A binder at this site has to handle greasy and charged chemistry at close quarters: leucines, a tryptophan and a proline lie among arginines and acidic side chains, and covering a charge without giving it a partner is costly. The target is a type II toxin-antitoxin system VapC family toxin from Isoptericola, possibly just one domain of it, and the binder is a nanobody. The structures, and every verdict on whether a mutation helped, hurt or left binding alone, came from computation rather than measurement.

Target sequence: MTAVVDASILAEYLVGSDAGMTARRHFAAHDSDLHAPDHAFIEVMTVLRGWDLGGHVPSARLGSALEDLSIVPLRRWPVDRLRGRIWALRQNISAYDAGYIALAEQLDASLLTADRHLERAAERFSPCAVELIAASTGR

Starting nanobody: QVQLAESGGGLVQPGGSLRLSCSASGGNFDEIGFGWYRQAPGKQRELVASIGTVRNGRTNYADSVKGRFTISRDNVEKRVYLEMNNLKPEDTAVYYCNAIKDFGNYWGQGTQVTVSS

Structure prediction before any mutation:
Amino acid sequence: MTAVVDASILAEYLVGSDAGMTARRHFAAHDSDLHAPDHAFIEVMTVLRGWDLGGHVPSARLGSALEDLSIVPLRRWPVDRLRGRIWALRQNISAYDAGYIALAEQLDASLLTADRHLERAAERFSPCAVELIAASTGR
Amino acid sequence: QVQLAESGGGLVQPGGSLRLSCSASGGNFDEIGFGWYRQAPGKQRELVASIGTVRNGRTNYADSVKGRFTISRDNVEKRVYLEMNNLKPEDTAVYYCNAIKDFGNYWGQGTQVTVSS
Repeated sequence: MTAVVDASILAEYLVGSDAGMTARRHFAAHDSDLHAPDHAFIEVMTVLRGWDLGGHVPSARLGSALEDLSIVPLRRWPVDRLRGRIWALRQNISAYDAGYIALAEQLDASLLTADRHLERAAERFSPCAVELIAASTGR
Repeated sequence: QVQLAESGGGLVQPGGSLRLSCSASGGNFDEIGFGWYRQAPGKQRELVASIGTVRNGRTNYADSVKGRFTISRDNVEKRVYLEMNNLKPEDTAVYYCNAIKDFGNYWGQGTQVTVSS
């Protein structure tokens, strides 16, 4: 299965939350081919930072998650390759969210996310397949 | 490179119907996702409807056109259609065909739709 992951589900995956465990099982069961746009990596660090500052996850686990990010088997894509499509979506979708949607469209992939706002944006403004795995960290 | 050409625009009375057509060439049609956008004078281009690749098959509509417009694709004739029913003056715009393939984002020249008494 070809899948695009956003920062929300990738962060859950890295910390091993309930949503992260669901994602791990899903990827293993389907022999998933994982993809993300390059800006996902900055956004993951932003999510992990927010969890640290909010006291939602122990700092040691967040440190391990950050190290594990370097070894996640996923293909990274330059955001510049998506610029035309991101721009076409600009009236309704932020550039950050449009990057994930545009990559899923270009690869004819499923978009996996824990972010309900991204899931709804994809459903409203793109034919790409999208799957929500409900967030379990940072309630 | 994908080449797109729209047709089927014109003048129609409120409540009327019109079918737009978009021909696509220069790529594997089955692997191309398509959309229809529109732009009224002084306004920004907005999504009207989109349809995925043959494998995907999903469709998507702007709230303002749900139940009135239908996007479809003819994979034999390599055409994408927008069936527009119960047309309203606010549907007046230039309608553009859009195609997405292999990190390309392609546009036609547009076709004018005018809904007026």

Numbering runs sequentially along each chain, with no antibody scheme applied. Mutations are always in the nanobody, and each design was built on and compared with the incumbent, the best design up to that point.

## Design 1: N105F

Asn105 in CDR3 lay against the target's Gly84 and Arg85 and hydrogen-bonded to the Gly84 backbone. The phenylalanine variant ranked far worse. No reliable pose emerged, perhaps because the ring gave up that bond and needed more room than this arrangement offered.

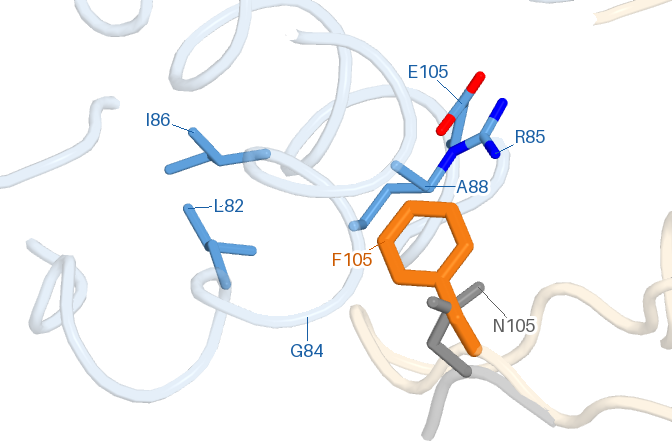
N105F on the earlier pose near the target's Gly84, Arg85 and Ala88, with the old side chain gray, the new one orange and target residues blue. Dashes in these pictures mark polar contacts in a single prediction; the text follows the consensus of the predictions, so the two can differ.

## Design 2: S50M

Ser50 in CDR2 rested on the target's Pro127. Methionine here was computed to be strongly unfavorable. The complex could not be placed with confidence, so crowding by the longer side chain is only a guess.

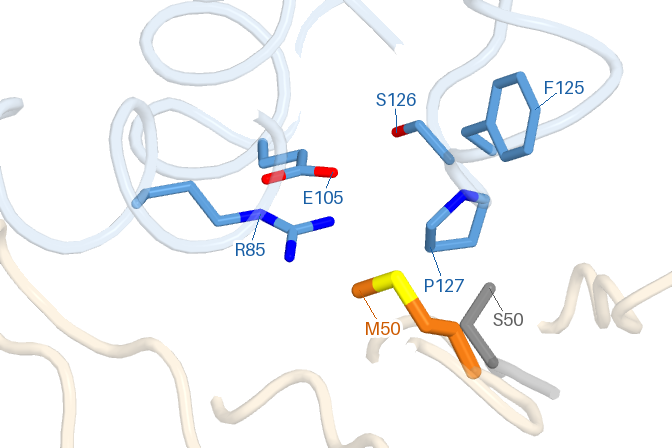
S50M near the target's Arg85, Phe125 and Pro127.

## Design 3: F103P

Phe103 in CDR3 nestled among the target's Trp77, Arg81, Leu82, Leu103, Gln106 and Leu107, and its backbone hydrogen-bonded to Gln106. With proline, the design ranked about the same, and the incumbent stayed.

Pro103 made no steady contact, while other contacts shifted: the binder's Ile100 reached the target's Pro127 as Ser50 left it. Such rearrangement may have compensated, but the contacts don't really explain how so much packing could be spared.

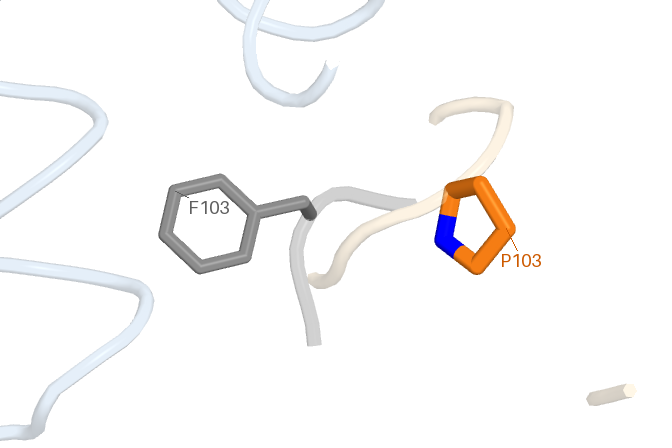
F103P with the old binder laid onto the new pose, and no target residue close enough to draw.

## Design 4: G104P

Gly104 in CDR3 made a backbone hydrogen bond to the target's Gln106. The proline version was expected to be a much weaker binder and had no dependable pose. Proline lacks a backbone NH and restricts the chain's angles, either of which could have upset this turn.

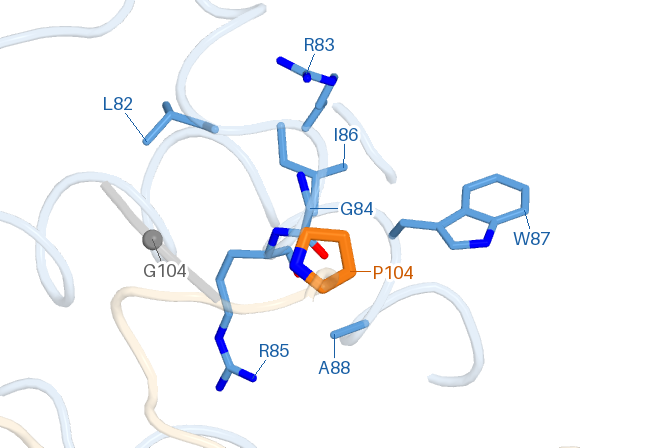
G104P on the earlier pose, near the target's Leu82, Gly84 and Arg85.

## Design 5: F103M

Methionine replaced the ring that sat in the target's pocket around Trp77, Leu82 and Leu107. It ranked far worse, with no trustworthy docking. A flexible chain may fill that pocket less well than a flat ring, although lost packing cannot be the whole story when proline was tolerated.

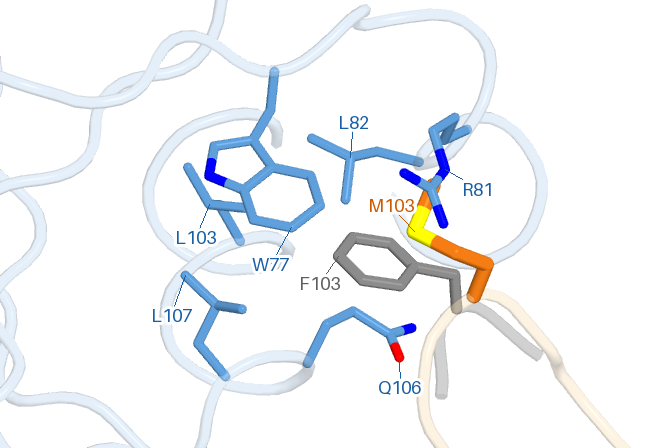
F103M on the earlier pose, among the target's Trp77, Leu82, Leu103 and Leu107.

## Design 6: K101Y

Lys101 in CDR3 only grazed the target's Gln106. Tyrosine was computed to be favorable, and this design became the incumbent.

Tyr101 also just brushed Gln106, and hydrogen bonds from the binder's Asn98 to the target's Arg85 and from Gly104 to Gln106 dropped out. The contacts don't account for the gain. An effect on loop shape, or less positive charge near an arginine-rich surface, is possible.

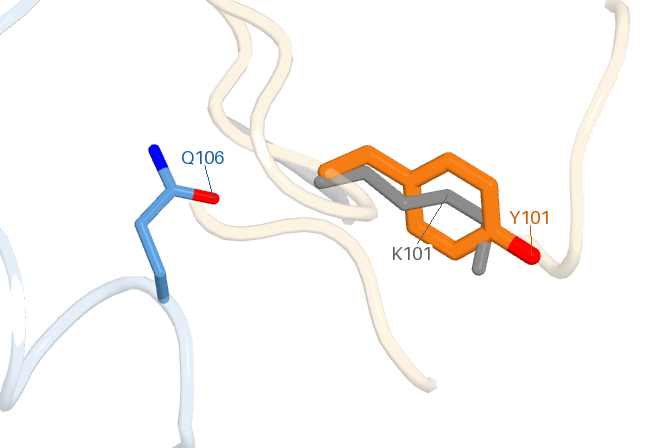
K101Y beside the target's Gln106.

## Design 7: S50M+N105F

These mutations together replaced the serine on the target's Pro127 and the asparagine bonded to its Gly84. The design was expected to be a stronger binder, and both were carried forward.

Met50 spanned the target's Arg85 and Pro127, while Phe105 covered Gly84, Arg85 and Ala88. The framework adjusted too, with Gln44 bonding to the target's Arg90 and Leu47 leaving its Phe125. Nonpolar packing around the stem of Arg85 plausibly helped. Each mutation had done badly alone, but that was before K101Y, so they may have needed each other, the tyrosine, or both.

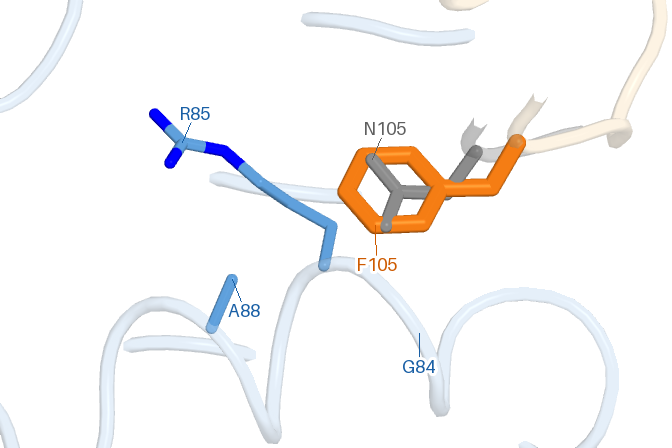
N105F against the target's Gly84, Arg85 and Ala88.

## Design 8: G33L

Gly33 in CDR1 had no steady contact with the target. The leucine design ranked better and took over as incumbent. Leu33 packed against the target's Glu105 and Pro127, and the binder's Ile100 regained a contact with Arg85 lost in the previous step. The leucine probably filled space that glycine had left empty.

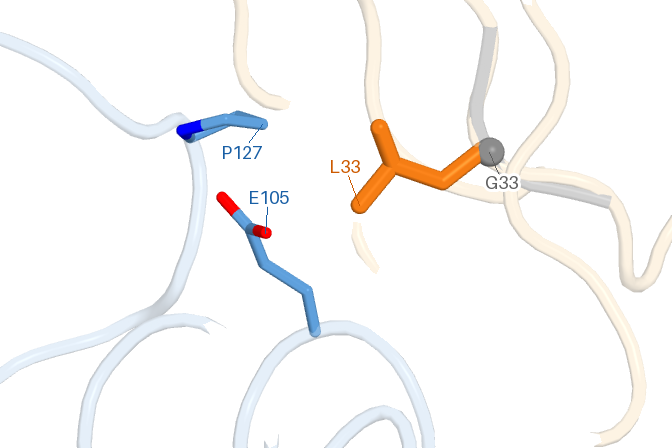
G33L with the target's Glu105 and Pro127.

## Design 9: I100E

Ile100 in CDR3 lay across the target's Arg85, Glu105 and Gln106. Glutamate was computed to be highly unfavorable and left the pose uncertain. Despite the nearby arginine, a carboxylate here would probably be partly buried next to Glu105, in place of a snug hydrocarbon.

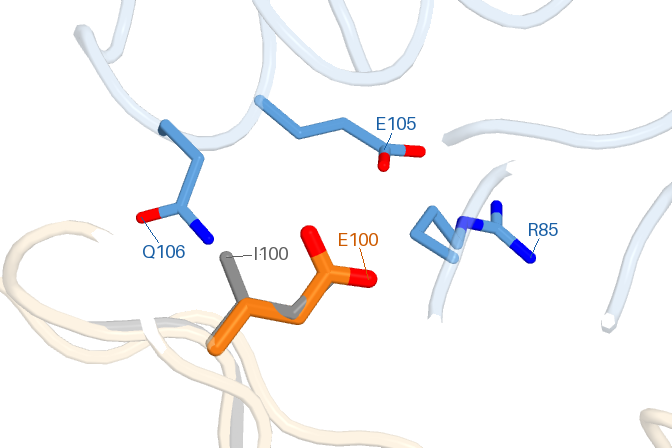
I100E on the earlier pose, by the target's Arg85, Glu105 and Gln106.

## Design 10: R58A

Arg58 in CDR2 leaned on the target's Pro127 and Ala129. Cutting it back to alanine gave a design expected to be a far weaker binder, with no convincing pose. The arginine had made no salt bridge, so its long stem may have mattered as a packing surface.

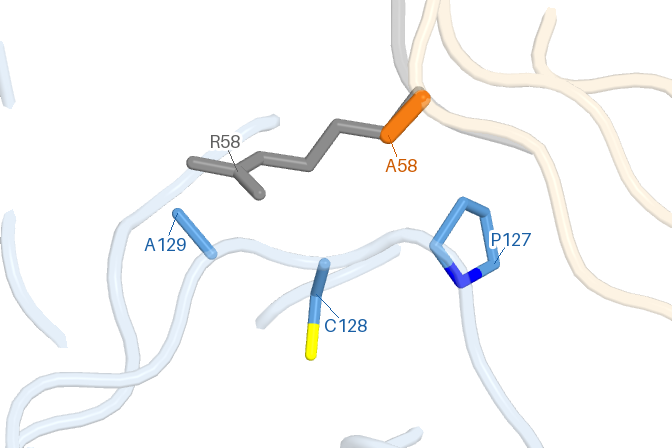
R58A on the earlier pose, near the target's Pro127, Cys128 and Ala129.

## Design 11: G57R

Gly57 in CDR2 had no lasting contact with the target. Arginine was computed to be roughly neutral and was not kept. It found no partner either, presumably because it faced solvent.

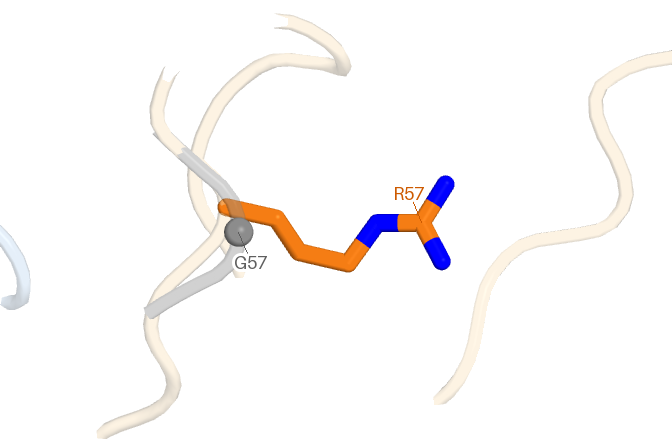
G57R, with no target residue near enough to draw.

## Design 12: R55M+R58F

In CDR2, Arg55 formed a salt bridge with the target's Asp108 and bonded to its backbone, while Arg58 covered Pro127 and Ala129. The double mutant ranked far worse.

The nanobody docked differently, with Phe58 on the target's Leu14, Val15 and Gly16 and the Met55 backbone bonded to its Ser64. Losing the salt bridge could have released the original pose, but neither mutation can be blamed separately.

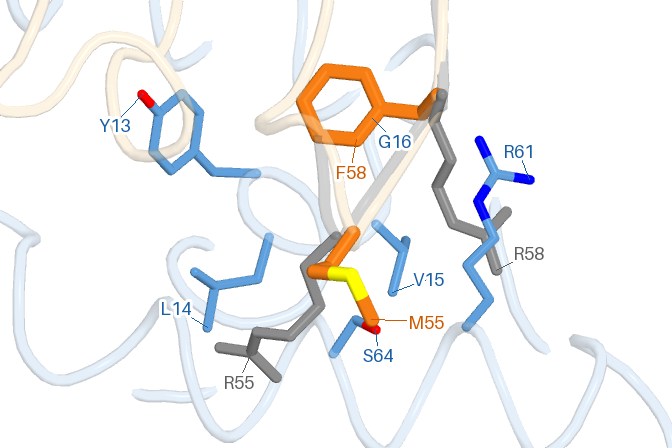
R55M+R58F with the old binder laid onto the new pose, near the target's Leu14, Val15, Gly16 and Ser64.

## Design 13: Y101F

Tyr101 was only in glancing contact with the target's Gln106. Removing its hydroxyl left the ranking essentially unchanged, and tyrosine stayed. Phe101 skimmed the same residue, suggesting that the hydroxyl contributed little.

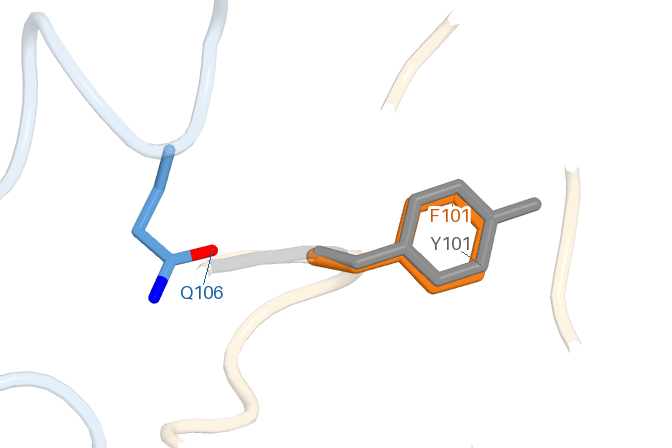
Y101F next to the target's Gln106.

## Design 14: I100E+F103E

Glutamates replaced both Ile100, on the target's Arg85, Glu105 and Gln106, and Phe103, in the pocket by its Trp77. The pair was computed to be very unfavorable, and no pose was well supported. Burying charge at nonpolar contacts was the likely cost, and I100E had already been damaging alone.

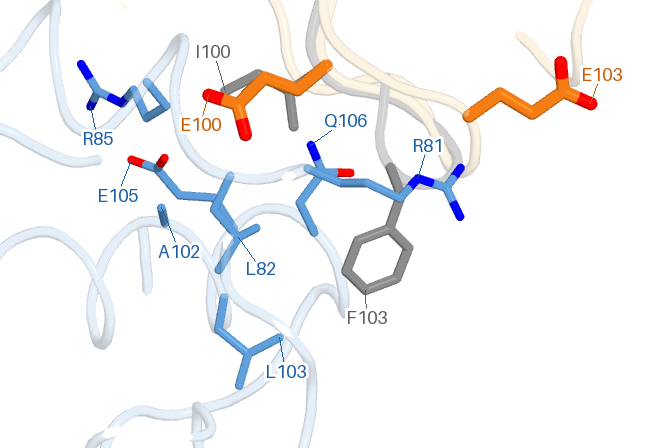
I100E+F103E on the earlier pose, near the target's Arg81, Leu82, Arg85 and Glu105.

## Design 15: F103H

Histidine took the place of the phenyl ring held by the target's Trp77 and neighboring leucines. This design was expected to be a much weaker binder and did not dock convincingly. Aromaticity was apparently not enough, perhaps because the smaller, polar ring suited the leucine lining poorly.

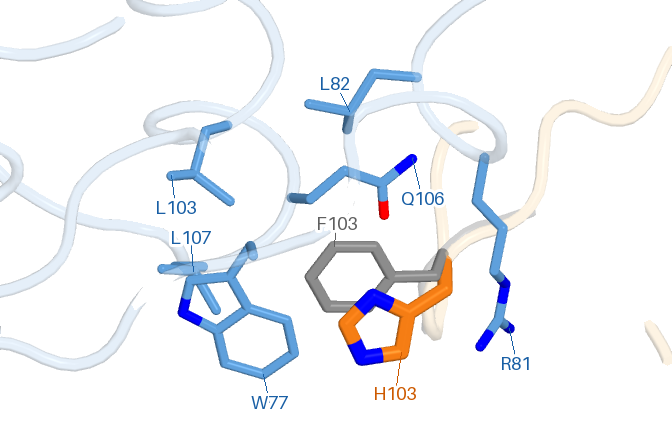
F103H on the earlier pose, among the target's Trp77, Leu82 and Leu107.

## Design 16: I100Y

Tyrosine was tried where Ile100 met the target's Arg85, Glu105 and Gln106. It ranked far worse.

Tyr100 kept those contacts and added a hydrogen bond to the backbone of the target's Ala102. However, the binder's Leu33 came off Pro127, Thr53 stopped packing on Asp108, and Arg55 lost its bond to the Asp108 backbone. The bulkier ring seems to have pried the neighboring loops away.

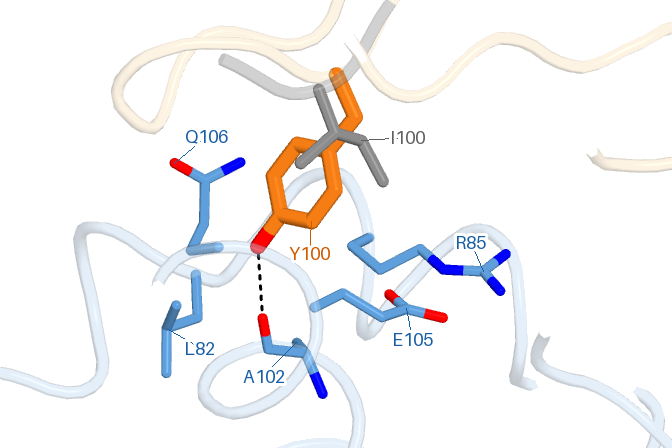
I100Y with the target's Arg85, Ala102, Glu105 and Gln106.

## Design 17: F103E

This time glutamate alone replaced Phe103 in the target's Trp77 and leucine pocket. The mutation was computed to be severely unfavorable, and no credible pose resulted. The target's Arg81 apparently could not offset the cost of placing a charge in such greasy surroundings.

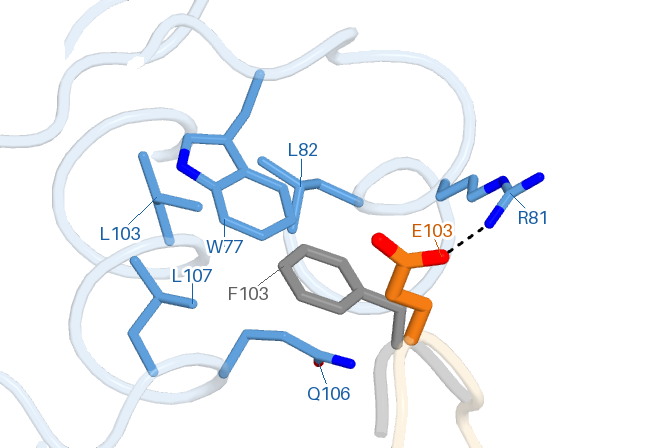
F103E on the earlier pose, near the target's Trp77, Arg81, Leu82 and Leu107.

## Design 18: I100S+G104T

Ile100 covered the target's Arg85, Glu105 and Gln106, and in the incumbent the Gly104 backbone was again bonded to Gln106. Changing both gave a design that ranked far worse.

Ser100 hydrogen-bonded to Gln106 but lost the packing, Thr104 hardly reached Gln106, and the binder's Phe103 slipped off the target's Leu107. Too little bulk at 100, too much at 104, or both could have been responsible.

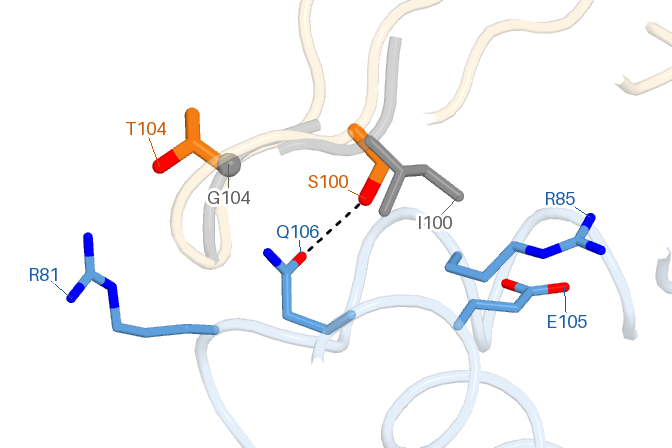
I100S+G104T near the target's Arg81, Arg85, Glu105 and Gln106.

## What the predictions favor

The best design overall was design 8, carrying G33L+S50M+K101Y+N105F. It ranked far better than the start and had a confidently predicted interface.

Final nanobody: QVQLAESGGGLVQPGGSLRLSCSASGGNFDEILFGWYRQAPGKQRELVAMIGTVRNGRTNYADSVKGRFTISRDNVEKRVYLEMNNLKPEDTAVYYCNAIYDFGFYWGQGTQVTVSS

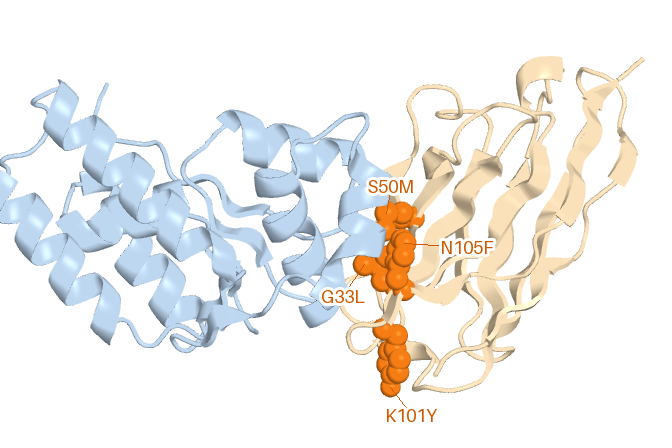
The final complex, with the target pale blue, the binder pale orange and the side chains that differ from the start as orange spheres.

The predictions favored well-fitted nonpolar side chains around the target's Arg85, Glu105 and Pro127: leucine at binder position 33, isoleucine at 100, and methionine at 50 with phenylalanine at 105, a pair that helped only when introduced together alongside Tyr101. At 101, either tyrosine or phenylalanine served. Phenylalanine at 103 suited the target's Trp77 and leucine pocket, though proline was tolerated in the starting background, and glycine remained the safest choice at 104.

Around that center, the modelled interface kept the binder's Arg58 on the target's Pro127 and Ala129, along with polar pairings that were not tested individually: binder Arg55 with target Asp108, Asp63 with Arg124, and Tyr37 with Arg85.

The predictions argued against glutamate at 100 or 103, methionine or histidine at 103, proline at 104, shortening Arg58, and making both CDR2 arginines hydrophobic. They also disfavored extra bulk at 100, where a new hydrogen bond did not make up for disturbing the neighboring contacts.